Biochemist: The target is ribonuclease P protein component 2, a subunit of the enzyme that trims precursor tRNAs. What is its binding site like?

Target sequence: MAEPKILPPSMRPPKRYIVYEVISDTPVIYGELVNAIWTTTMEFLGELGGAEANIWFVHNTYDAKRQAGIIKCRHDSVEKVRAMLALISVVSESKCMVHILGVTGTIKSAKSKYFSSQEKSE

Starting minibinder, 87 residues: GRPSWLEALDLLLRRAADEPMVEVYLASNDPALKRAFIERAGARTFDEAREAVIAAARRRGFTRHRVPEPDPENPDGSYDVVLVFER

Here is the predicted structure of the unmutated complex.
């Protein structure tokens, strides 16, 4: 009769895509941002915690003008990854804050929701 | 050292100057990340750090705040560590 939305937990995607932007007082270079994120990951999650989160930088989607990009991680590590990103306050010499725009289950959704407003500049 | 975390937060608050609201993620359930937030806010307790963030947001015109309702897509989250600031 009623059709409740009952999906087994195992049918949810194992990965999540965190869309972020870096708000900074001076421009941030992508390579330095990646290094800072990795350093912060090791500092607060450690080698084991970082490995469990399975963090992947989707660098081919990085928009240097917006300073916006996508990080992929395990679905059960999103809270830790978001908190770790929020602790970043400097990259190289640039004061910054990493602002989370959203979290999605697919790369397609991440791109369409947060990157579709750009001209086609690929 | 590194710039004060509250100085970095101010970048976000200024960017949101024309927004009716802004969500600020303070910490997580992870004890190490919670402790790091407390220290970077220049505080001794989570409540003290939380109040410092609230005061910073108020100085930028966000005079109200609330704890967001739990997101069904993130059932493991602790929402007492997230604040939604409103004008």
């Amino acid at each position: 009769m009623a059709e409740p939305k009952i999906l087994p937990p195992s049918m949810r995607p194992p990965k999540r895509y965190i869309v972020y932007e870096v708000i900074s007082d001076t421009p941030v270079i992508y390579g330095e941002l990646v290094n800072a994120i990795w350093t912060t990951t090791m500092e607060f999650l450690g080698e084991l915690g970082g490995a469990e989160a399975n963090i992947w930088f989707v660098h081919n989607t990085y928009d240097a003008k917006r300073q916006a990009g996508i990080i992929k991680c395990r679905h059960d590590s999103v809270e830790k990854v978001r908190a770790m990103l929020a602790l970043i306050s400097v990259v190289s010499e640039s004061k910054c804050m990493v602002h989370i725009l959203g979290v999605t289950g697919t790369i397609k959704s991440a791109k369409s929701k947060y990157f579709s407003s750009q001209e086609k500049s690929e | 050292g590194r710039p004060s975390w509250l100085e970095a937060l101010d970048l976000l608050l200024r960017r949101a100057a024309d927004e009716p609201m802004v969500e600020v993620y303070l910490a997580s359930n992870d004890p190490a990340l919670k402790r790091a937030f407390i220290e970077r806010a220049g505080a001794r307790t989570f409540d003290e750090a939380r109040e410092a963030v609230i005061a910073a947001a108020r100085r930028r015109g966000f005079t109200r705040h609330r704890v967001p309702e739990p997101d069904p897509e993130n059932p493991d989250g602790s929402y007492d560590v997230v604040l939604v600031f409103e004008r």

Structural biologist: The site spans helices, strands and loops, with the target's hydrophobic Ile23, Phe44, Leu87 and Met97 alongside charged Glu79, Lys80 and Lys95. Every structure and binding outcome here is a computational prediction, not a measurement. Each step is compared with the reference, the best design so far.

Biochemist: Predict how R15M/Y25A/A36T affects complex formation. Binder Arg15 pairs with target Glu21, Tyr25 rests on target Arg82, and Ala36 meets target Phe44 and Leu87.

Structural biologist: It is predicted to be strongly disfavoured, with no reliable placement of the binder. Losing a salt bridge and an aromatic contact could both matter, as could crowding at position 36.

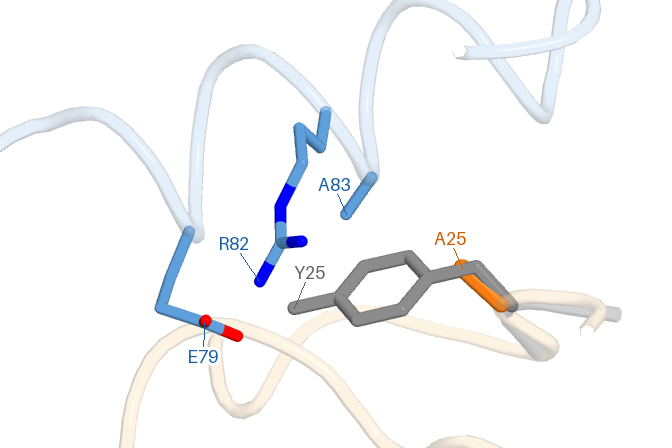
Y25A overlaid on the reference pose near target Glu79, Arg82 and Ala83, with the old side chain gray, the new orange and target residues blue. The close-ups each come from a single predicted structure, whose polar contacts are dashed; the text counts only contacts that most of the models share.

Biochemist: Does P20I/K34R/G77E leave affinity intact? Only Gly77 reaches the target, grazing its Glu79.

Structural biologist: No, predicted affinity drops sharply, and the binding mode is uncertain. Glutamate might repel target Glu79 or strain a loop that needs glycine's flexibility.

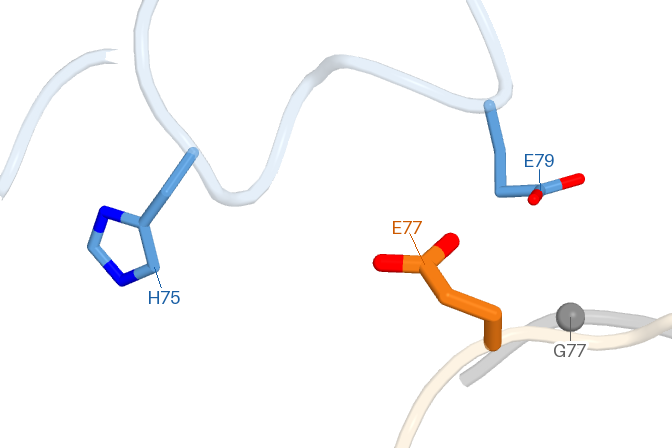
G77E overlaid on the reference pose, near target His75 and Glu79.

Biochemist: If P3N/A8M were made, would binding suffer? Both original residues contact target Ser89, and Pro3 also leans on target Val90 and Lys95.

Structural biologist: Yes, predicted binding suffers badly, and no dependable complex emerges. Perhaps proline steadies the start of the first helix, or methionine is too bulky.

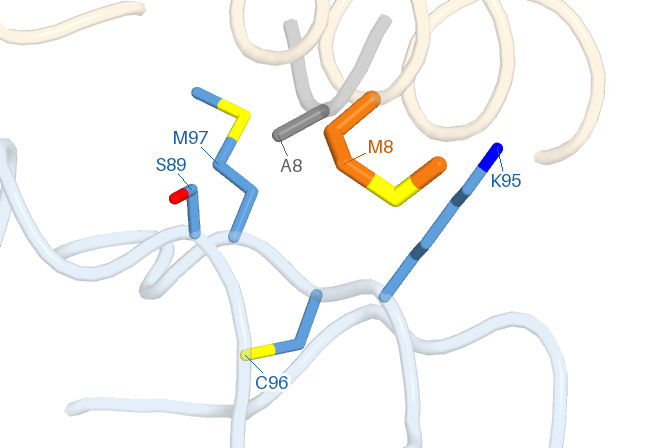
A8M beside target Ser89, Lys95, Cys96 and Met97.

Biochemist: Predict the outcome of L11M/F37S. Leu11 lies against target Ile23, Ser24, Lys95 and Cys96, while Phe37 brushes target Leu87.

Structural biologist: Complex formation is predicted to be strongly disfavoured. Met11 keeps those partners except Cys96, and binder Trp5 loses target Leu87. Phe37 may support the binder's own core, which a small polar serine would do poorly.

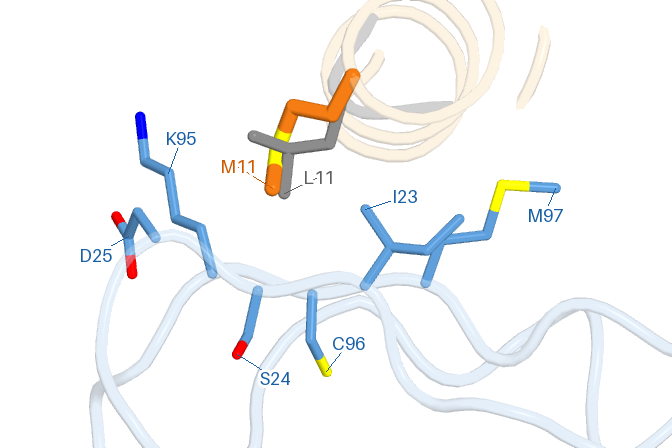
L11M among target Ile23, Ser24, Lys95 and Cys96.

Biochemist: Does L11I/D30R/A36S leave affinity intact? Besides the packing residues Leu11 and Ala36, it changes Asp30, which pairs with target Lys80.

Structural biologist: No, computed affinity falls steeply, without a trustworthy pose. Arginine would put a positive charge by that lysine, though the other mutations may contribute.

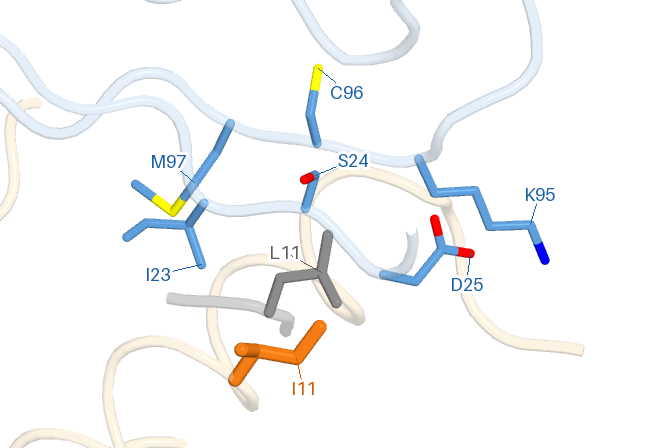
L11I near target Ile23, Lys95 and Met97.

Biochemist: Would binding suffer with L11Y/A27Y? Leu11 sits by target Ile23 and Cys96, and Ala27 just reaches target Ala83.

Structural biologist: Yes, modelled binding is far worse, and the binder finds no convincing position. The large rings may not fit where smaller side chains sit.

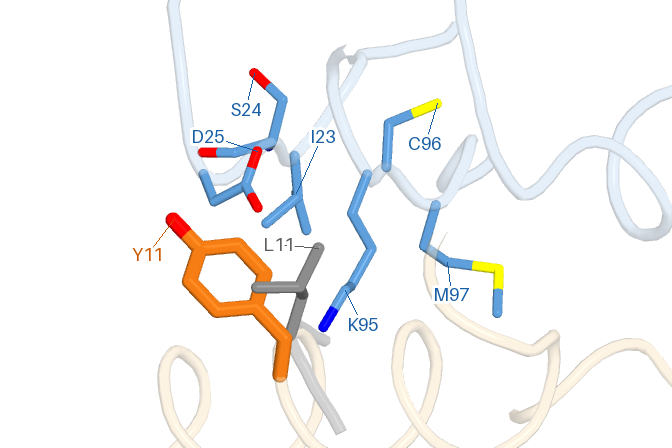
L11Y overlaid on the reference pose, near target Ile23, Cys96 and Met97.

Biochemist: Predict the effect of S4D/A27S. Ser4, in the first helix, has no lasting target contact, and Ala27 skims target Ala83.

Structural biologist: Complex formation is predicted to be favoured, so this becomes the reference. Asp4 only grazes target Ser89, and Ser27 target Ala83. Elsewhere, binder Ser28, Leu33 and Glu73 gain packing against target Glu79, Ala83 and Thr104, respectively. The benefit may be indirect, since aspartate often stabilizes the beginning of a helix.

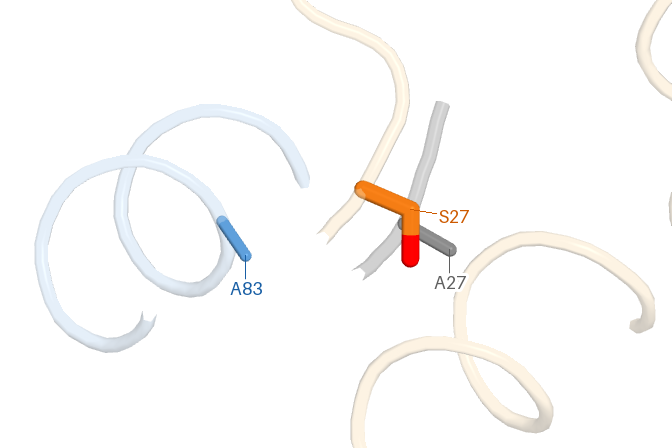
A27S beside target Ala83.

Biochemist: Does L12N/E23K leave affinity intact? Leu12 covers target Ile23, Met97 and His99, and binder Glu23 makes a backbone hydrogen bond to that histidine.

Structural biologist: No, predicted affinity drops. Asn12 keeps the same neighbours, but the backbone bond goes, as does a hydrogen bond from binder Tyr25 to target Arg82. An amide probably suits this largely hydrophobic patch less than leucine.

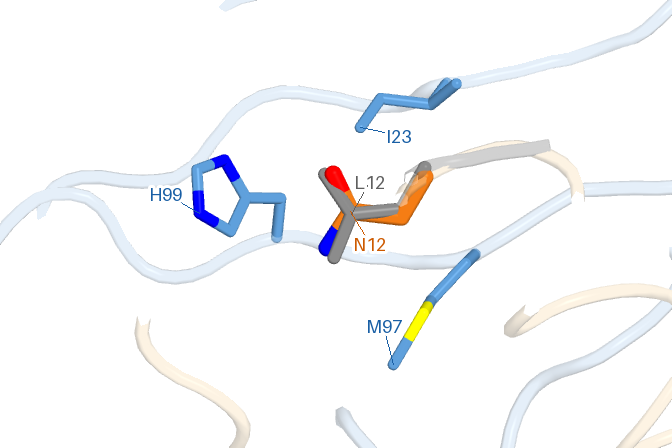
L12N against target Ile23, Met97 and His99.

Biochemist: If P20R/R44K/S78D were made, would binding suffer? Of these loop residues, only Ser78 holds the target, through a backbone hydrogen bond to its Glu79.

Structural biologist: No, binding is actually predicted to improve, and all three mutations join the reference. Asp78 keeps that bond and also nestles against Glu79, while binder Asn74 gains a hydrogen bond to it. A better seated loop may outweigh the closeness of two negative charges.

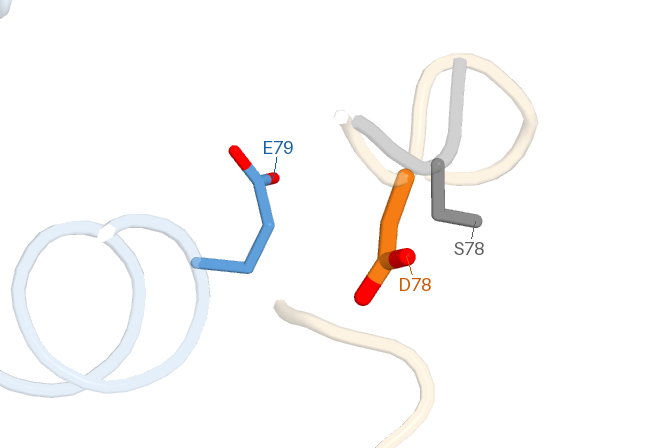
S78D beside target Glu79.

Biochemist: Predict the outcome of R15P/D78S. Arg15 now touches target Ile23 and bonds to the backbone of target Ser24, and Asp78 holds target Glu79.

Structural biologist: Complex formation is predicted to be strongly disfavoured. Pro15 has no stable contact, Ser78 scarcely reaches Glu79, and binder Glu7 loses its salt bridge to target Lys95. Proline, lacking a backbone NH, plausibly distorts the first helix.

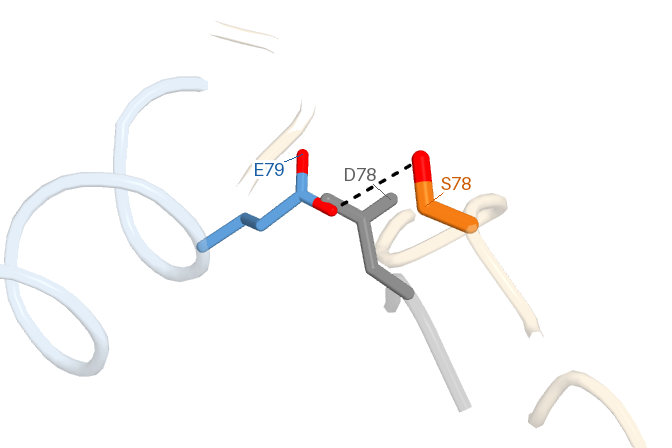
D78S beside target Glu79.

Biochemist: Does D4N/L12H preserve affinity? Asp4 grazes target Ser89, and Leu12 rests on target Met97 and His99.

Structural biologist: No, expected affinity drops greatly. His12 keeps both partners and adds target Ile23, yet binder Glu7 loses its salt bridge and binder Glu23 its backbone bond. Polarity at position 12 again looks unsuitable, although losing Asp4's charge could also count.

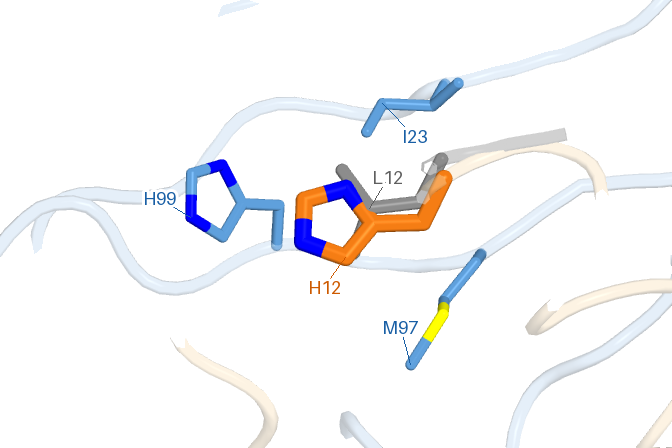
L12H against target Ile23, Met97 and His99.

Biochemist: Would binding suffer with D18G/E19N/H65F? The first two sit in a loop and His65 in a strand, none in steady contact with the target.

Structural biologist: Yes, predicted binding suffers. The replacements do not engage the target either, so contacts don't explain the result.

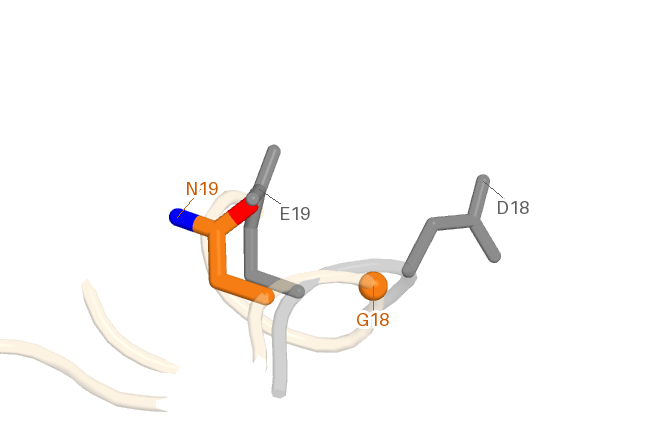
D18G and E19N, with no target residue close enough to draw.

Biochemist: Predict the effect of L26K/D30L/E73N. Leu26 brushes target Ala86, and Asp30 pairs with target Lys80. Glu73 contacts target Thr104, Gly105, Ser109 and Lys113.

Structural biologist: Complex formation is predicted to be strongly disfavoured. Lys26 and Asn73 make no lasting contact, and Leu30 merely skims target Leu45. Removing both acids likely matters, since it costs the salt bridges to both lysines and Glu73's hydrogen bonds.

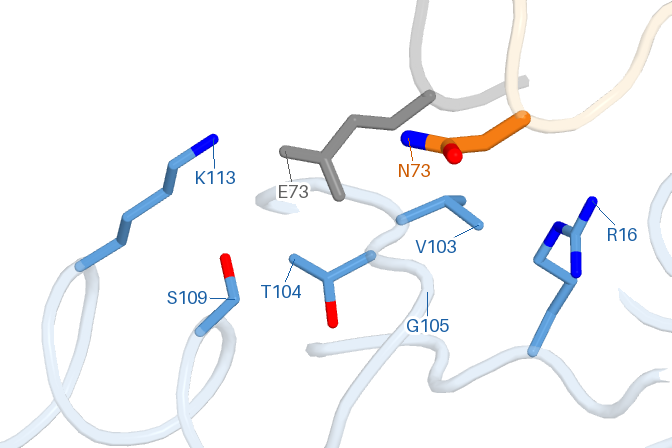
E73N near target Thr104, Gly105, Ser109 and Lys113.

Biochemist: Does R40M/N74W/D78Q leave affinity intact? Arg40 lies on target Phe44 and bonds to the backbone of target Leu87, while Asn74 and Asp78 bond to target Glu79.

Structural biologist: No, modelled affinity drops. Trp74 settles on target Val78, but Met40 and Gln78 make only glancing contacts. The new packing apparently fails to repay the lost hydrogen bonds.

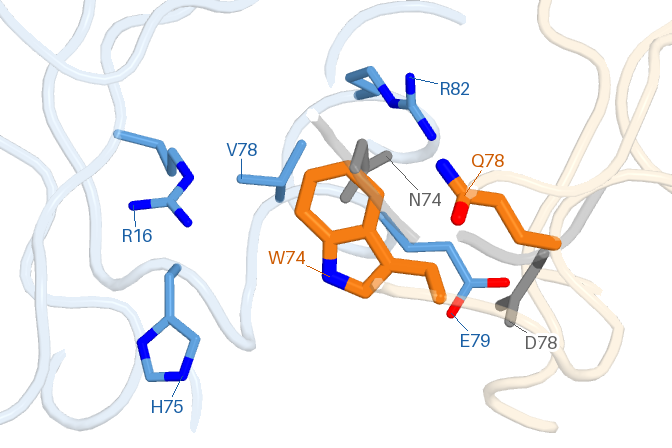
N74W and D78Q near target Val78, Glu79 and Arg82, with the reference overlaid on the new pose.

Biochemist: If R15P/R40L/N74D were made, would binding suffer? The original residues hydrogen-bond to target Ser24, Leu87 and Glu79, respectively.

Structural biologist: Yes, severely in the prediction, which yields no credible arrangement. Proline may disturb the helix, leucine's side chain cannot hydrogen-bond, and Asp74 could repel Glu79.

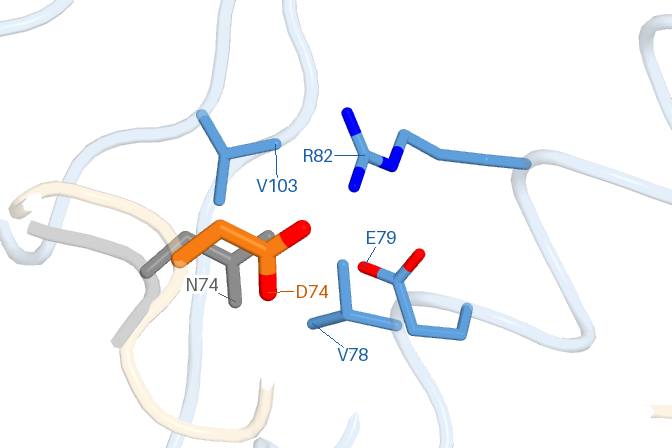
N74D overlaid on the reference pose, near target Val78, Glu79, Arg82 and Val103.

Biochemist: Predict the outcome of E7D/A8F/V22N. Glu7 pairs with target Lys95, Ala8 tucks against target Ser89 and Met97, and Val22 grazes target His99.

Structural biologist: Complex formation is predicted to be strongly disfavoured, leaving the pose unresolved. Like methionine earlier, phenylalanine may overfill position 8, and the shorter Asp7 might miss the lysine.

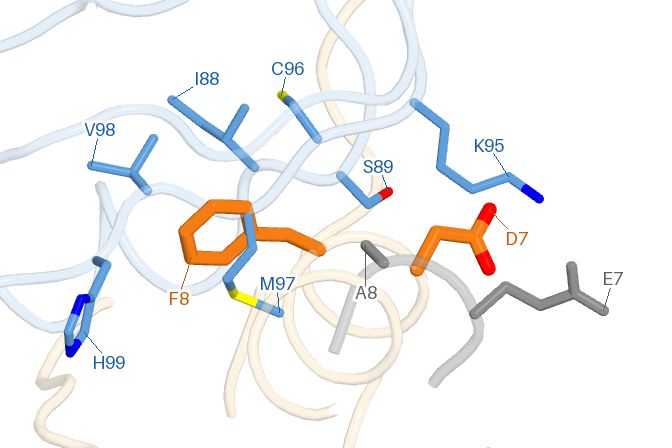
A8F and E7D overlaid on the reference pose, near target Ser89, Lys95 and Met97.

Biochemist: Does W5S/R15T/D78K leave affinity intact? Trp5 bonds to the backbone of target Ala86 and covers target Leu87 and Met97. Arg15 meets target Ile23 and Ser24, and Asp78 target Glu79.

Structural biologist: No, predicted affinity falls sharply, with no reliable docking. Serine cannot fill tryptophan's space, and any attraction between Lys78 and target Glu79 seems insufficient to offset the combined changes.

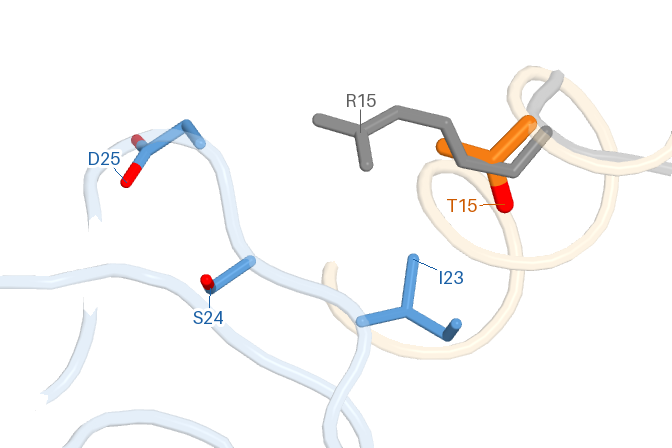
R15T overlaid on the reference pose, near target Ile23, Ser24 and Asp25.

Biochemist: Would binding suffer with L9F/E19N/V81N? Leu9 touches target Met97, while the two loop residues have no steady target partner.

Structural biologist: No, predicted binding actually improves, making this the reference. Phe9 stays on Met97, binder Leu11 regains target Cys96, and binder Glu73 adds a backbone bond to target Arg16, though binder Trp5 and Leu11 shed some other packing. Aromatic rings often pair well with methionine, but the loop mutations could share the credit.

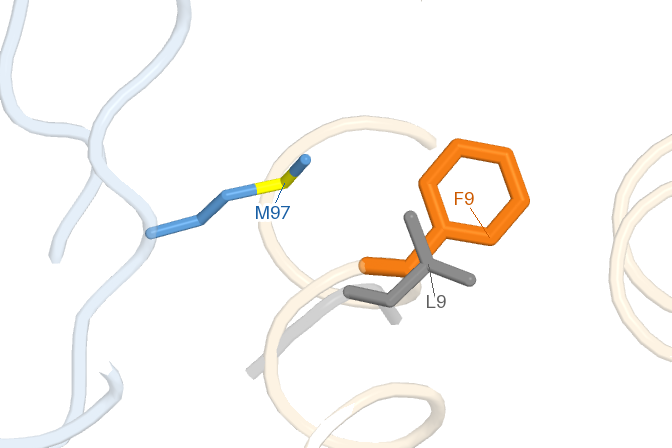
L9F against target Met97.

Biochemist: Which design is best overall?

Structural biologist: The one carrying S4D/L9F/E19N/P20R/A27S/R44K/S78D/V81N. It is predicted to bind far better than the start, with a confidently modelled interface.

Final sequence: GRPDWLEAFDLLLRRAADNRMVEVYLSSNDPALKRAFIERAGAKTFDEAREAVIAAARRRGFTRHRVPEPDPENPDGDYDNVLVFER

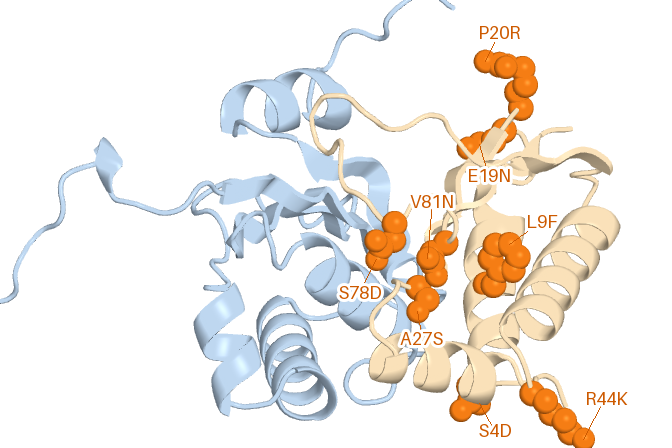
The final complex, with the target pale blue, the binder pale orange and side chains that differ from the start as orange spheres.

Biochemist: So what does this target want from a binder?

Structural biologist: The predictions favour a hydrophobic face on the first helix: Trp5, a small Ala8, Phe9 and Leu12 around target Met97, with Leu11 by target Cys96 and Arg15 on target Ile23. On the second helix, Leu33 and Ala36 cover target Phe44, while Arg40 bonds to target Glu43 and the backbone of target Leu87.

Around that packing, they favour complementary charges, with binder Glu7, Asp30 and Glu73 facing target Lys95, Lys80 and Lys113, and binder Arg14 facing target Asp25. Hydrogen bonds tie binder Glu23 to target His99, and binder Asn74 and Asp78 to target Glu79.

Because the mutations come in groups, individual preferences remain inferences. Still, the predictions argue against bulk at binder position 8, polar residues at 12, proline at 15, and giving up the acids at 30 and 73.